Client: A tryptophan beside a pair of cysteines marks the site on my target, the chloroplastic thioredoxin-like protein CITRX2 from Nicotiana benthamiana.

The target sequence is: EDYLVKKVSAKDIQELIKGERNVPLIIDFYATWCGPCILMAQELEMLAVEYESNALIVKVDTDDEYEFARDMQVRGLPTLYFISPDPNKDAIRTEGLIPIQMMRDIINNDL

My starting minibinder is: SDDEKEALVRRMIDVWAEQAEENPELPDPPEVVSLIPQDDDTYTHSNMGFTLTFRLGDDGEAVVTEAEFNPRRPEYRPVYDALVEEFSR

The two are predicted to dock like this:
Amino acid sequence: EDYLVKKVSAKDIQELIKGERNVPLIIDFYATWCGPCILMAQELEMLAVEYESNALIVKVDTDDEYEFARDMQVRGLPTLYFISPDPNKDAIRTEGLIPIQMMRDIINNDL
Amino acid sequence: SDDEKEALVRRMIDVWAEQAEENPELPDPPEVVSLIPQDDDTYTHSNMGFTLTFRLGDDGEAVVTEAEFNPRRPEYRPVYDALVEEFSR
Repeated sequence: EDYLVKKVSAKDIQELIKGERNVPLIIDFYATWCGPCILMAQELEMLAVEYESNALIVKVDTDDEYEFARDMQVRGLPTLYFISPDPNKDAIRTEGLIPIQMMRDIINNDL
Repeated sequence: SDDEKEALVRRMIDVWAEQAEENPELPDPPEVVSLIPQDDDTYTHSNMGFTLTFRLGDDGEAVVTEAEFNPRRPEYRPVYDALVEEFSR
């Protein structure tokens, strides 16, 4: 059974950000050896079920895409980006584990 | 407690800032150092260069109990070594 949150490349993300979409984009920057990242991935799978048609949730391995992660100012892991479909709104960045209710609040109220 | 965790974070940021002054390739210290609770009085910080696990005692003393360095990111070595030494007591 496939997971809902798909691993994507930096090129995939850049195309998603540039392209038109009608739902928020959530990006999980992680590393495979990062224990807290595993916990975040589990939470994001639950979020992906909840928001199936209302958000696009993907993940990026920072060992595979280090330069891109640096360009996105990723430092602590995990790091999430919440990107509105409205190009005039600023992205929201979080670092570390955050409660799933905070993720819902961001998606529902700030994107 | 929250006060003890905040003190740990501040010490980590201070050590990082000192190393960044001496090592231009080292990324700037983060604005926030996330500490993720584990089973007991232990907390984990992870970034792109390393993972450190701390045991935070009742008196606010913090000791690194586990450390893992990412060999793909050698520019993090100075801050990794400094943090391990700072919290080795």

Consultant: All structures and binding effects here are computed rather than measured, so they may be mistaken.

Client: The first step makes two binder replacements, Q19E and T51S. Helical Gln19 has no steady target contact, and Thr51, on a strand, grazes target Trp33. What happens?

Consultant: The modelled interface improves, and both are carried forward. Glu19 still makes no steady contact and Ser51 still grazes Trp33, while binder Ile36 gains contact with target Gly96. Neither replacement can be credited alone.

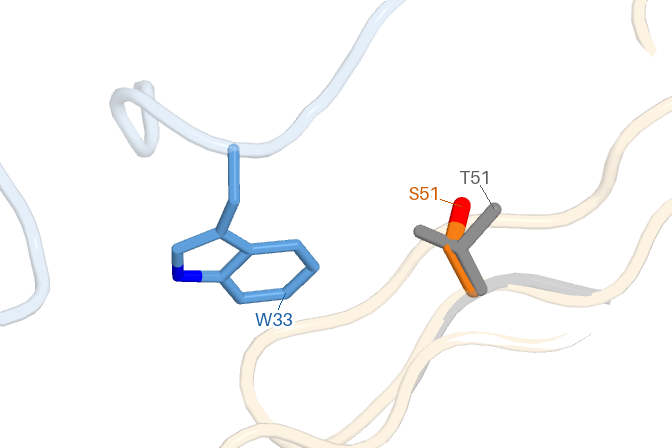
T51S is shown beside target Trp33, with the old side chain gray, the new one orange and the target's residues blue. Only one of the repeated predictions is pictured each time, with dashes for its possible hydrogen bonds; only those that persist from model to model count as bonds in the text.

Client: Working each time from the best design so far, what about R73D? The binder's loop residue Arg73 rests against target Tyr66.

Consultant: Predicted binding is much weaker, and no reliable pose emerges. Aspartate is probably too short to cover the ring, and its charge may suit this acidic neighbourhood poorly.

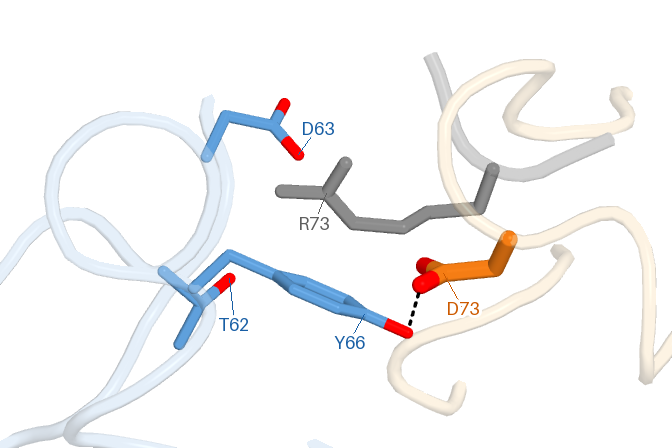
R73D is shown with target Thr62, Asp63 and Tyr66.

Client: And D28V with R72G? In the binder's loops, Asp28 has a backbone hydrogen bond to target Arg75, and Arg72 lies against target Asp63.

Consultant: The pair underperforms in silico. Neither new residue holds a contact, and binder Met48 loses target Arg70. Either loop's loss could be responsible.

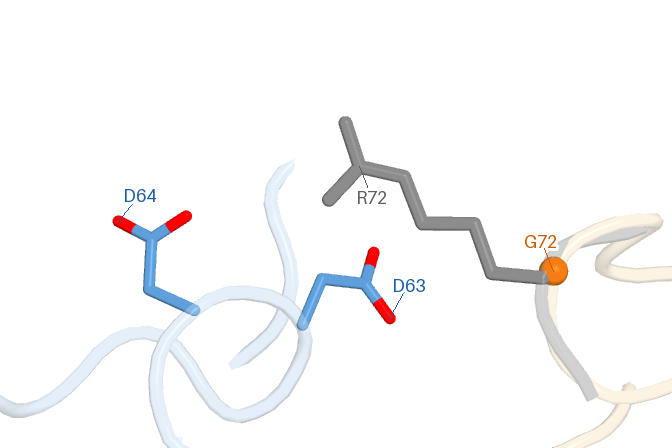
R72G is shown with target Asp63 and Asp64.

Client: What does S46A do? Binder Ser46, on a strand, shares a backbone hydrogen bond with target Leu77.

Consultant: It is predicted to be harmless, but is not adopted. Alanine keeps the bond, which needs no hydroxyl, although binder Met48 again loses target Arg70.

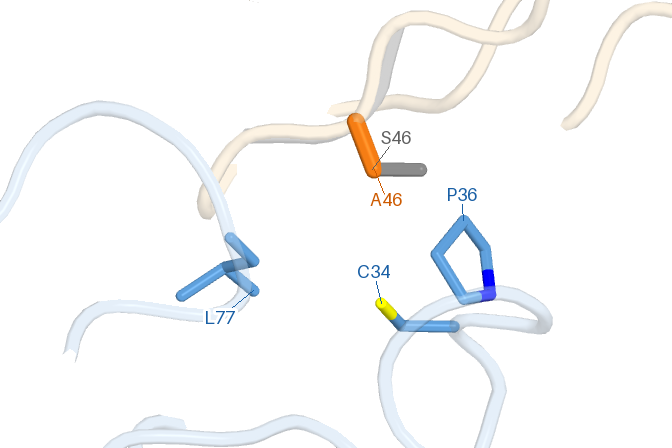
S46A is shown with target Cys34, Pro36 and Leu77.

Client: How about P30E with N47M? Loop residue Pro30 brushes target Arg75, and strand residue Asn47 lightly touches target Trp33, Arg75, Gly76 and Leu77.

Consultant: The modelled interface deteriorates sharply, leaving the binder's placement uncertain. Lost proline rigidity or a longer side chain at 47 might be the cause.

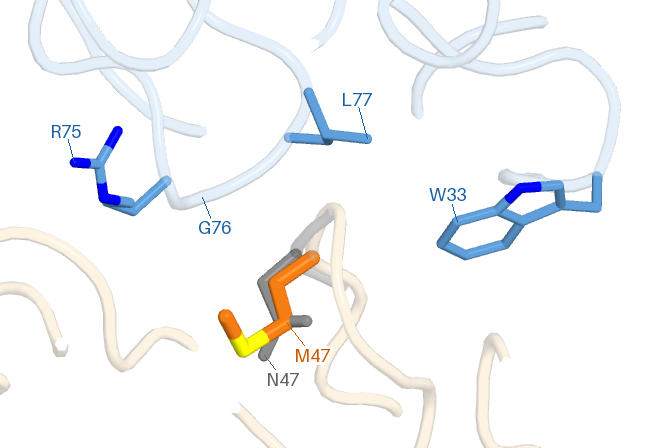
N47M is shown with target Trp33, Arg75, Gly76 and Leu77.

Client: And N70R? The binder's loop residue Asn70 sits against target Trp33 and hydrogen-bonds to target Asp63.

Consultant: The modelled interaction gets far weaker, with no dependable pose. Arginine could pair with aspartate in principle, but it is probably too long for the space asparagine fills.

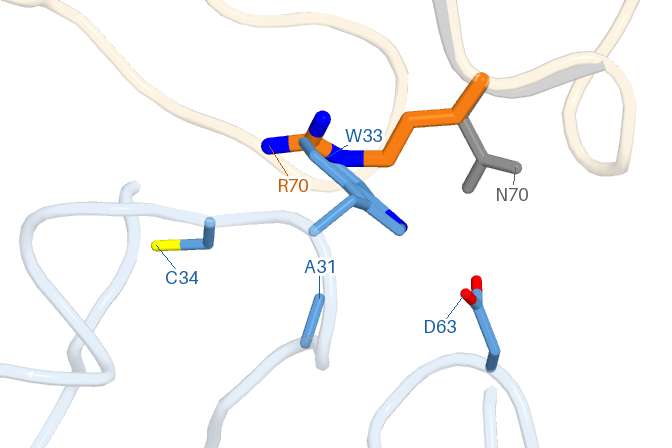
N70R, laid onto the earlier design's pose, is shown with target Ala31, Trp33, Cys34 and Asp63.

Client: Suppose S46A comes with E68V. Ser46 has its backbone bond to target Leu77, and strand residue Glu68 just reaches target Trp33.

Consultant: Predicted binding is stronger, and both join the best design so far. Ala46 keeps the bond, and Val68 settles against Trp33. Since S46A alone changes little, valine likely supplies the gain by giving the indole ring a nonpolar neighbour.

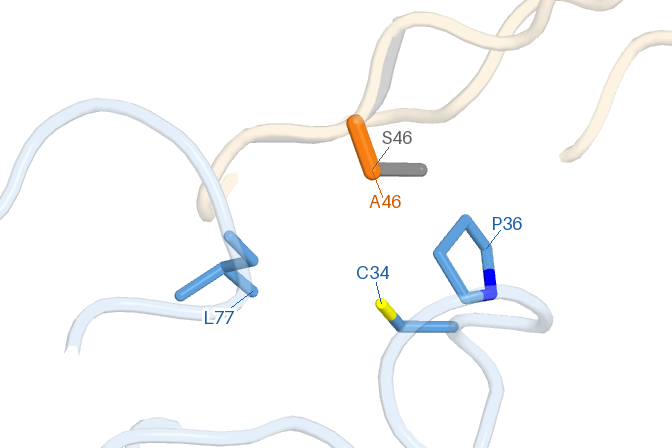
S46A is shown with target Cys34, Pro36 and Leu77.

Client: What about M48P with R73N? The binder's loop residue Met48 nestles among target Thr62, Tyr66, Ala69, Arg70, Val74 and Leu77, while binder Arg73 leans on Tyr66.

Consultant: This step is predicted to be very harmful, and yields no trustworthy pose. Proline probably underfills the pocket and constrains the loop, though shortening residue 73 may contribute too.

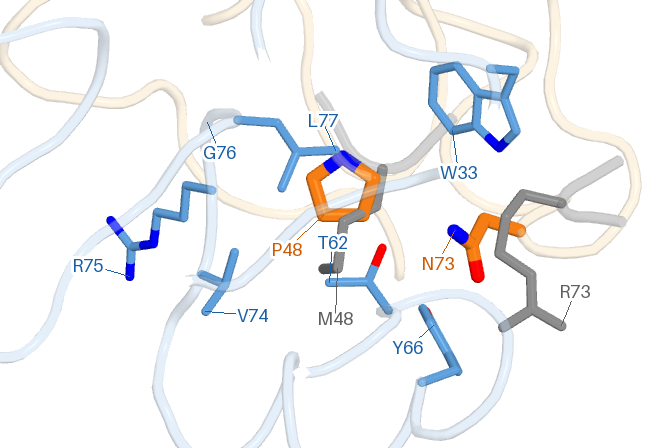
M48P and R73N are shown with target residues including Thr62, Tyr66, Val74 and Leu77.

Client: Then M48Q alone, replacing the methionine in that pocket?

Consultant: It underperforms badly in silico. Gln48 touches target Tyr66 and hydrogen-bonds to the backbone of target Val74, but the other packing disappears. Glutamine is about methionine's size, so polarity is the likely problem.

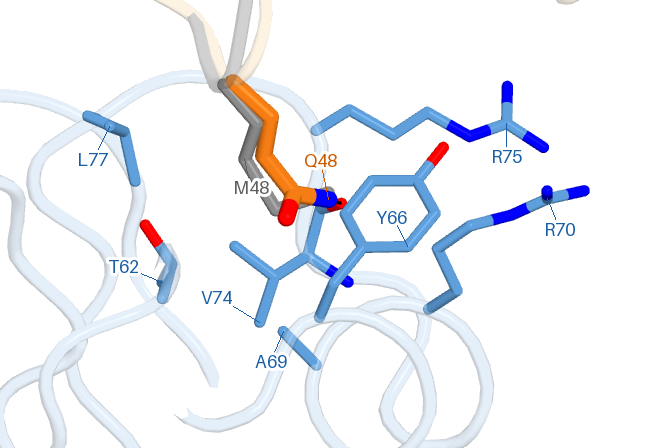
M48Q is shown with target residues including Tyr66, Val74 and Leu77.

Client: And P30D with N47Y? Pro30 skims target Arg75, and Asn47 skims target Trp33 and the Arg75 to Leu77 stretch.

Consultant: Predicted binding is far weaker, without a convincing pose. An acid replacing proline again accompanies extra bulk at 47, so the two explanations remain entangled.

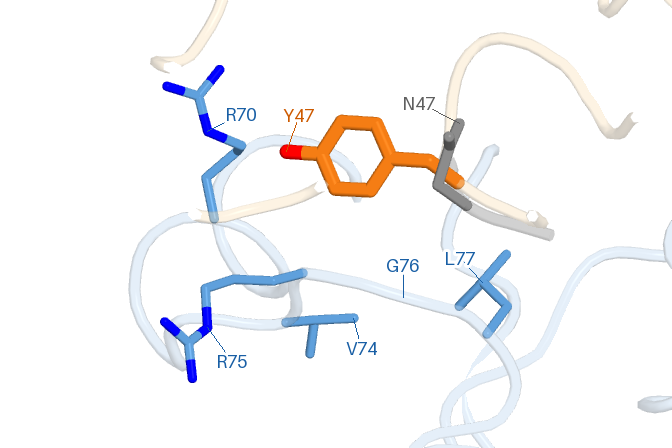
N47Y is shown with target Arg70, Val74, Arg75, Gly76 and Leu77.

Client: What of M48Q with R72K? Met48 fills its pocket, and Arg72 now both lies against target Asp63 and hydrogen-bonds to its backbone.

Consultant: The modelled interface deteriorates greatly. Gln48 touches target Thr62 and bonds to the backbone of target Val74, while Lys72 stays against Asp63 without the hydrogen bond. Glutamine alone is costly enough that lysine's share is unclear.

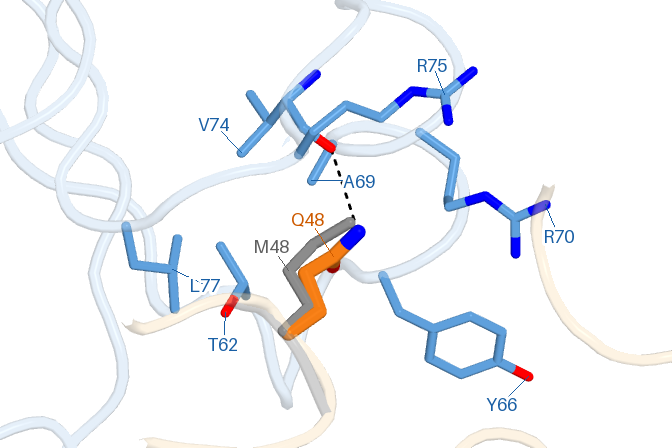
M48Q is shown with target residues including Thr62, Tyr66 and Val74.

Client: How does M48L fare, starting from the same pocket contacts?

Consultant: Predicted binding is about the same, and methionine stays. Leucine meets target Thr62, Tyr66, Arg70 and Leu77, though not Ala69 or Val74. This suggests that hydrophobic filling matters more than methionine's exact shape.

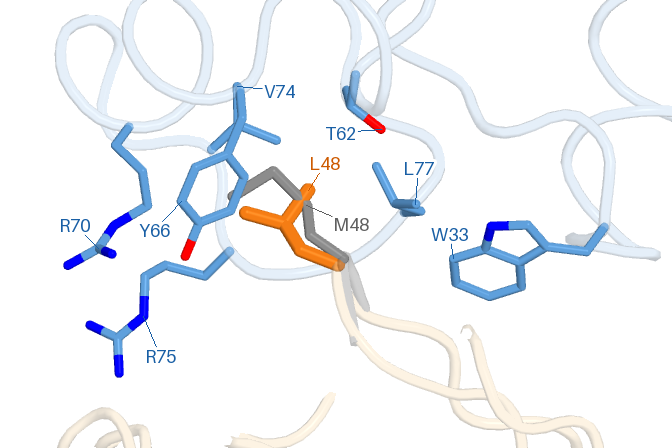
M48L is shown with target residues including Thr62, Tyr66, Arg70 and Leu77.

Client: And T44F with G49M? Strand residue Thr44 rests on target Pro36, and loop residue Gly49 grazes target Trp33.

Consultant: The modelled interaction gets much weaker. Phe44 and Met49 keep those respective contacts, but binder Glu75 loses its hydrogen bond to target Tyr66. Added bulk or lost glycine flexibility may shift the binder, though the contacts don't settle it.

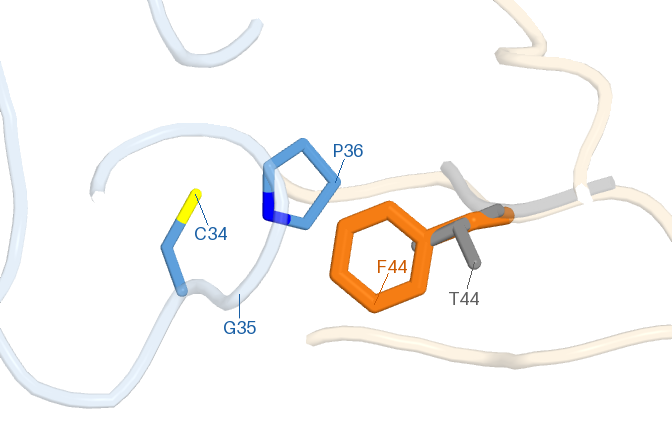
T44F is shown with target Cys34, Gly35 and Pro36.

Client: What about H45Y? His45 sits on a binder strand with no steady target contact.

Consultant: It outperforms the best design so far in silico and is kept. Tyr45 makes no steady contact either, and binder Met48 loses target Arg70, so the contacts don't explain the gain. Tyrosine may stabilise the strand.

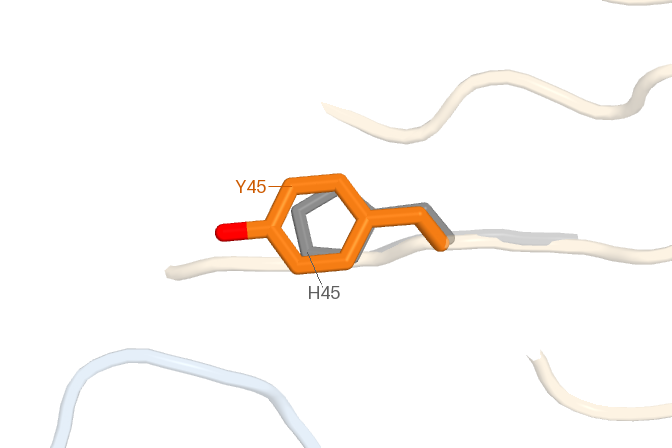
H45Y is shown with no target residue close enough to draw.

Client: And M48R with R73V? Met48 occupies the pocket and shares a backbone hydrogen bond with target Arg75, while Arg73 lies on target Tyr66.

Consultant: Together they are predicted to be severely harmful, and the binder finds no reliable placement. Burying a charge is probably costly, and valine may not reach Tyr66.

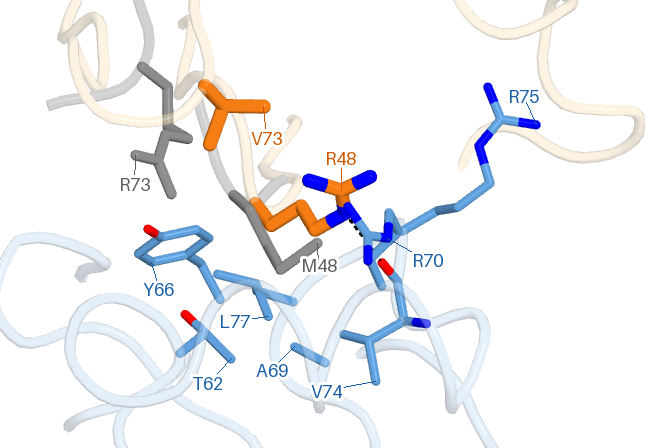
M48R and R73V are shown with target residues including Tyr66, Val74, Arg75 and Leu77.

Client: What does N47D do? Asn47 has its light contacts with target Trp33, Arg75, Gly76 and Leu77.

Consultant: The modelled interaction is essentially unchanged, so asparagine stays. Aspartate keeps those contacts, and binder Pro30 now rests against target Arg75. Its similar size may be why it is tolerated.

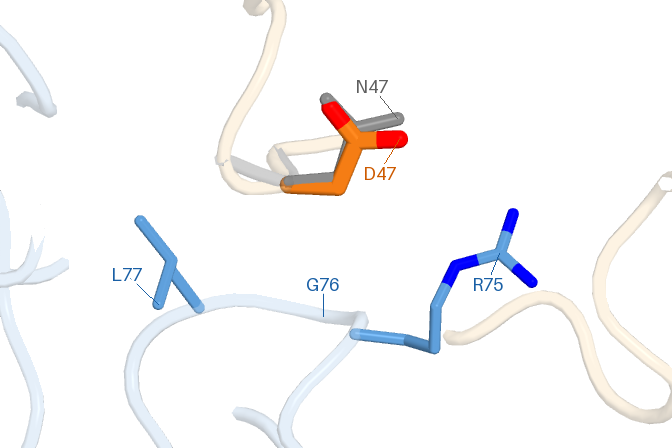
N47D is shown with target Arg75, Gly76 and Leu77.

Client: And P30Q, where the proline brushes target Arg75?

Consultant: Predicted binding is weaker. Gln30 only grazes target Arg75 and Gly76. Proline may help shape this loop, which would also fit both paired steps that replace it.

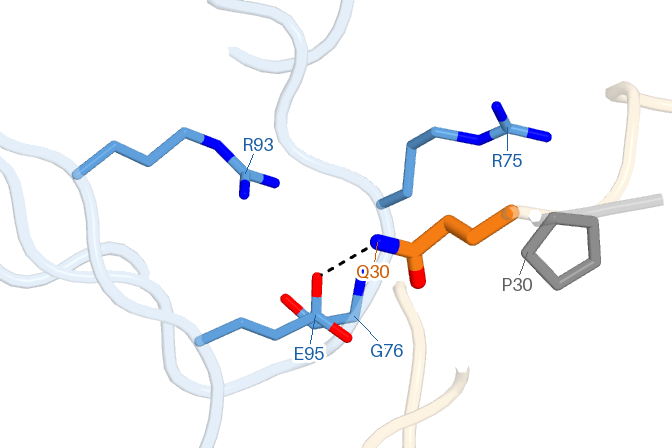
P30Q is shown with target Arg75, Gly76, Arg93 and Glu95.

Client: Which design comes out best overall?

Consultant: The one carrying Q19E, T51S, S46A, E68V and H45Y. Its predicted binding is far stronger than the starting design's, and its interface is modelled with confidence.

Its sequence is: SDDEKEALVRRMIDVWAEEAEENPELPDPPEVVSLIPQDDDTYTYANMGFSLTFRLGDDGEAVVTEAVFNPRRPEYRPVYDALVEEFSR

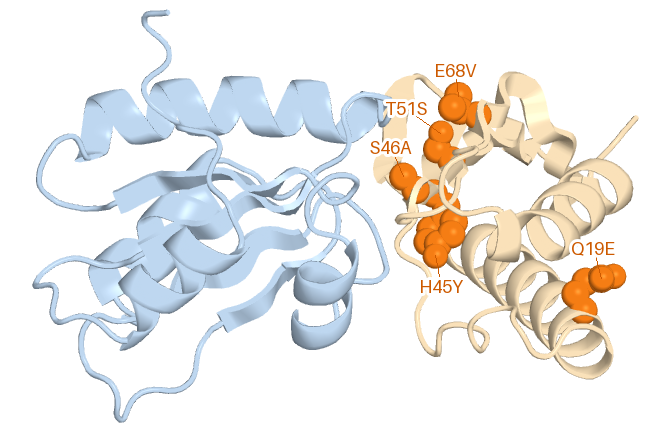
The whole final complex is shown with the target pale blue, the binder pale orange and side chains that differ from the start as orange spheres.

Client: So what does this target want from a binder?

Consultant: The predictions favor methionine or leucine at binder position 48, in the pocket lined by target Thr62, Tyr66 and Leu77. Beside it, binder residues 46 and 48 bond backbone to backbone with target Leu77 and Arg75, and either serine or alanine serves at 46.

Around target Trp33, they favor a nonpolar valine at 68 and a compact asparagine at 70, which also bonds to target Asp63. Binder Arg72 and Arg73 supply long side chains against target Asp63 and Tyr66. Binder Ile36 and Thr44 cover target Pro36, and binder Asp28 and Ser34 bond to target Arg75 and Glu95, though no step isolates those residues. Binder Pro30 and Tyr45 are also favored, perhaps for shape.

The predictions argue against glutamine at 48 or 30, arginine at 70 and aspartate at 73. Proline or charge at 48 and bulk at 44, 47 or 49 also look risky, but that evidence comes only from paired replacements.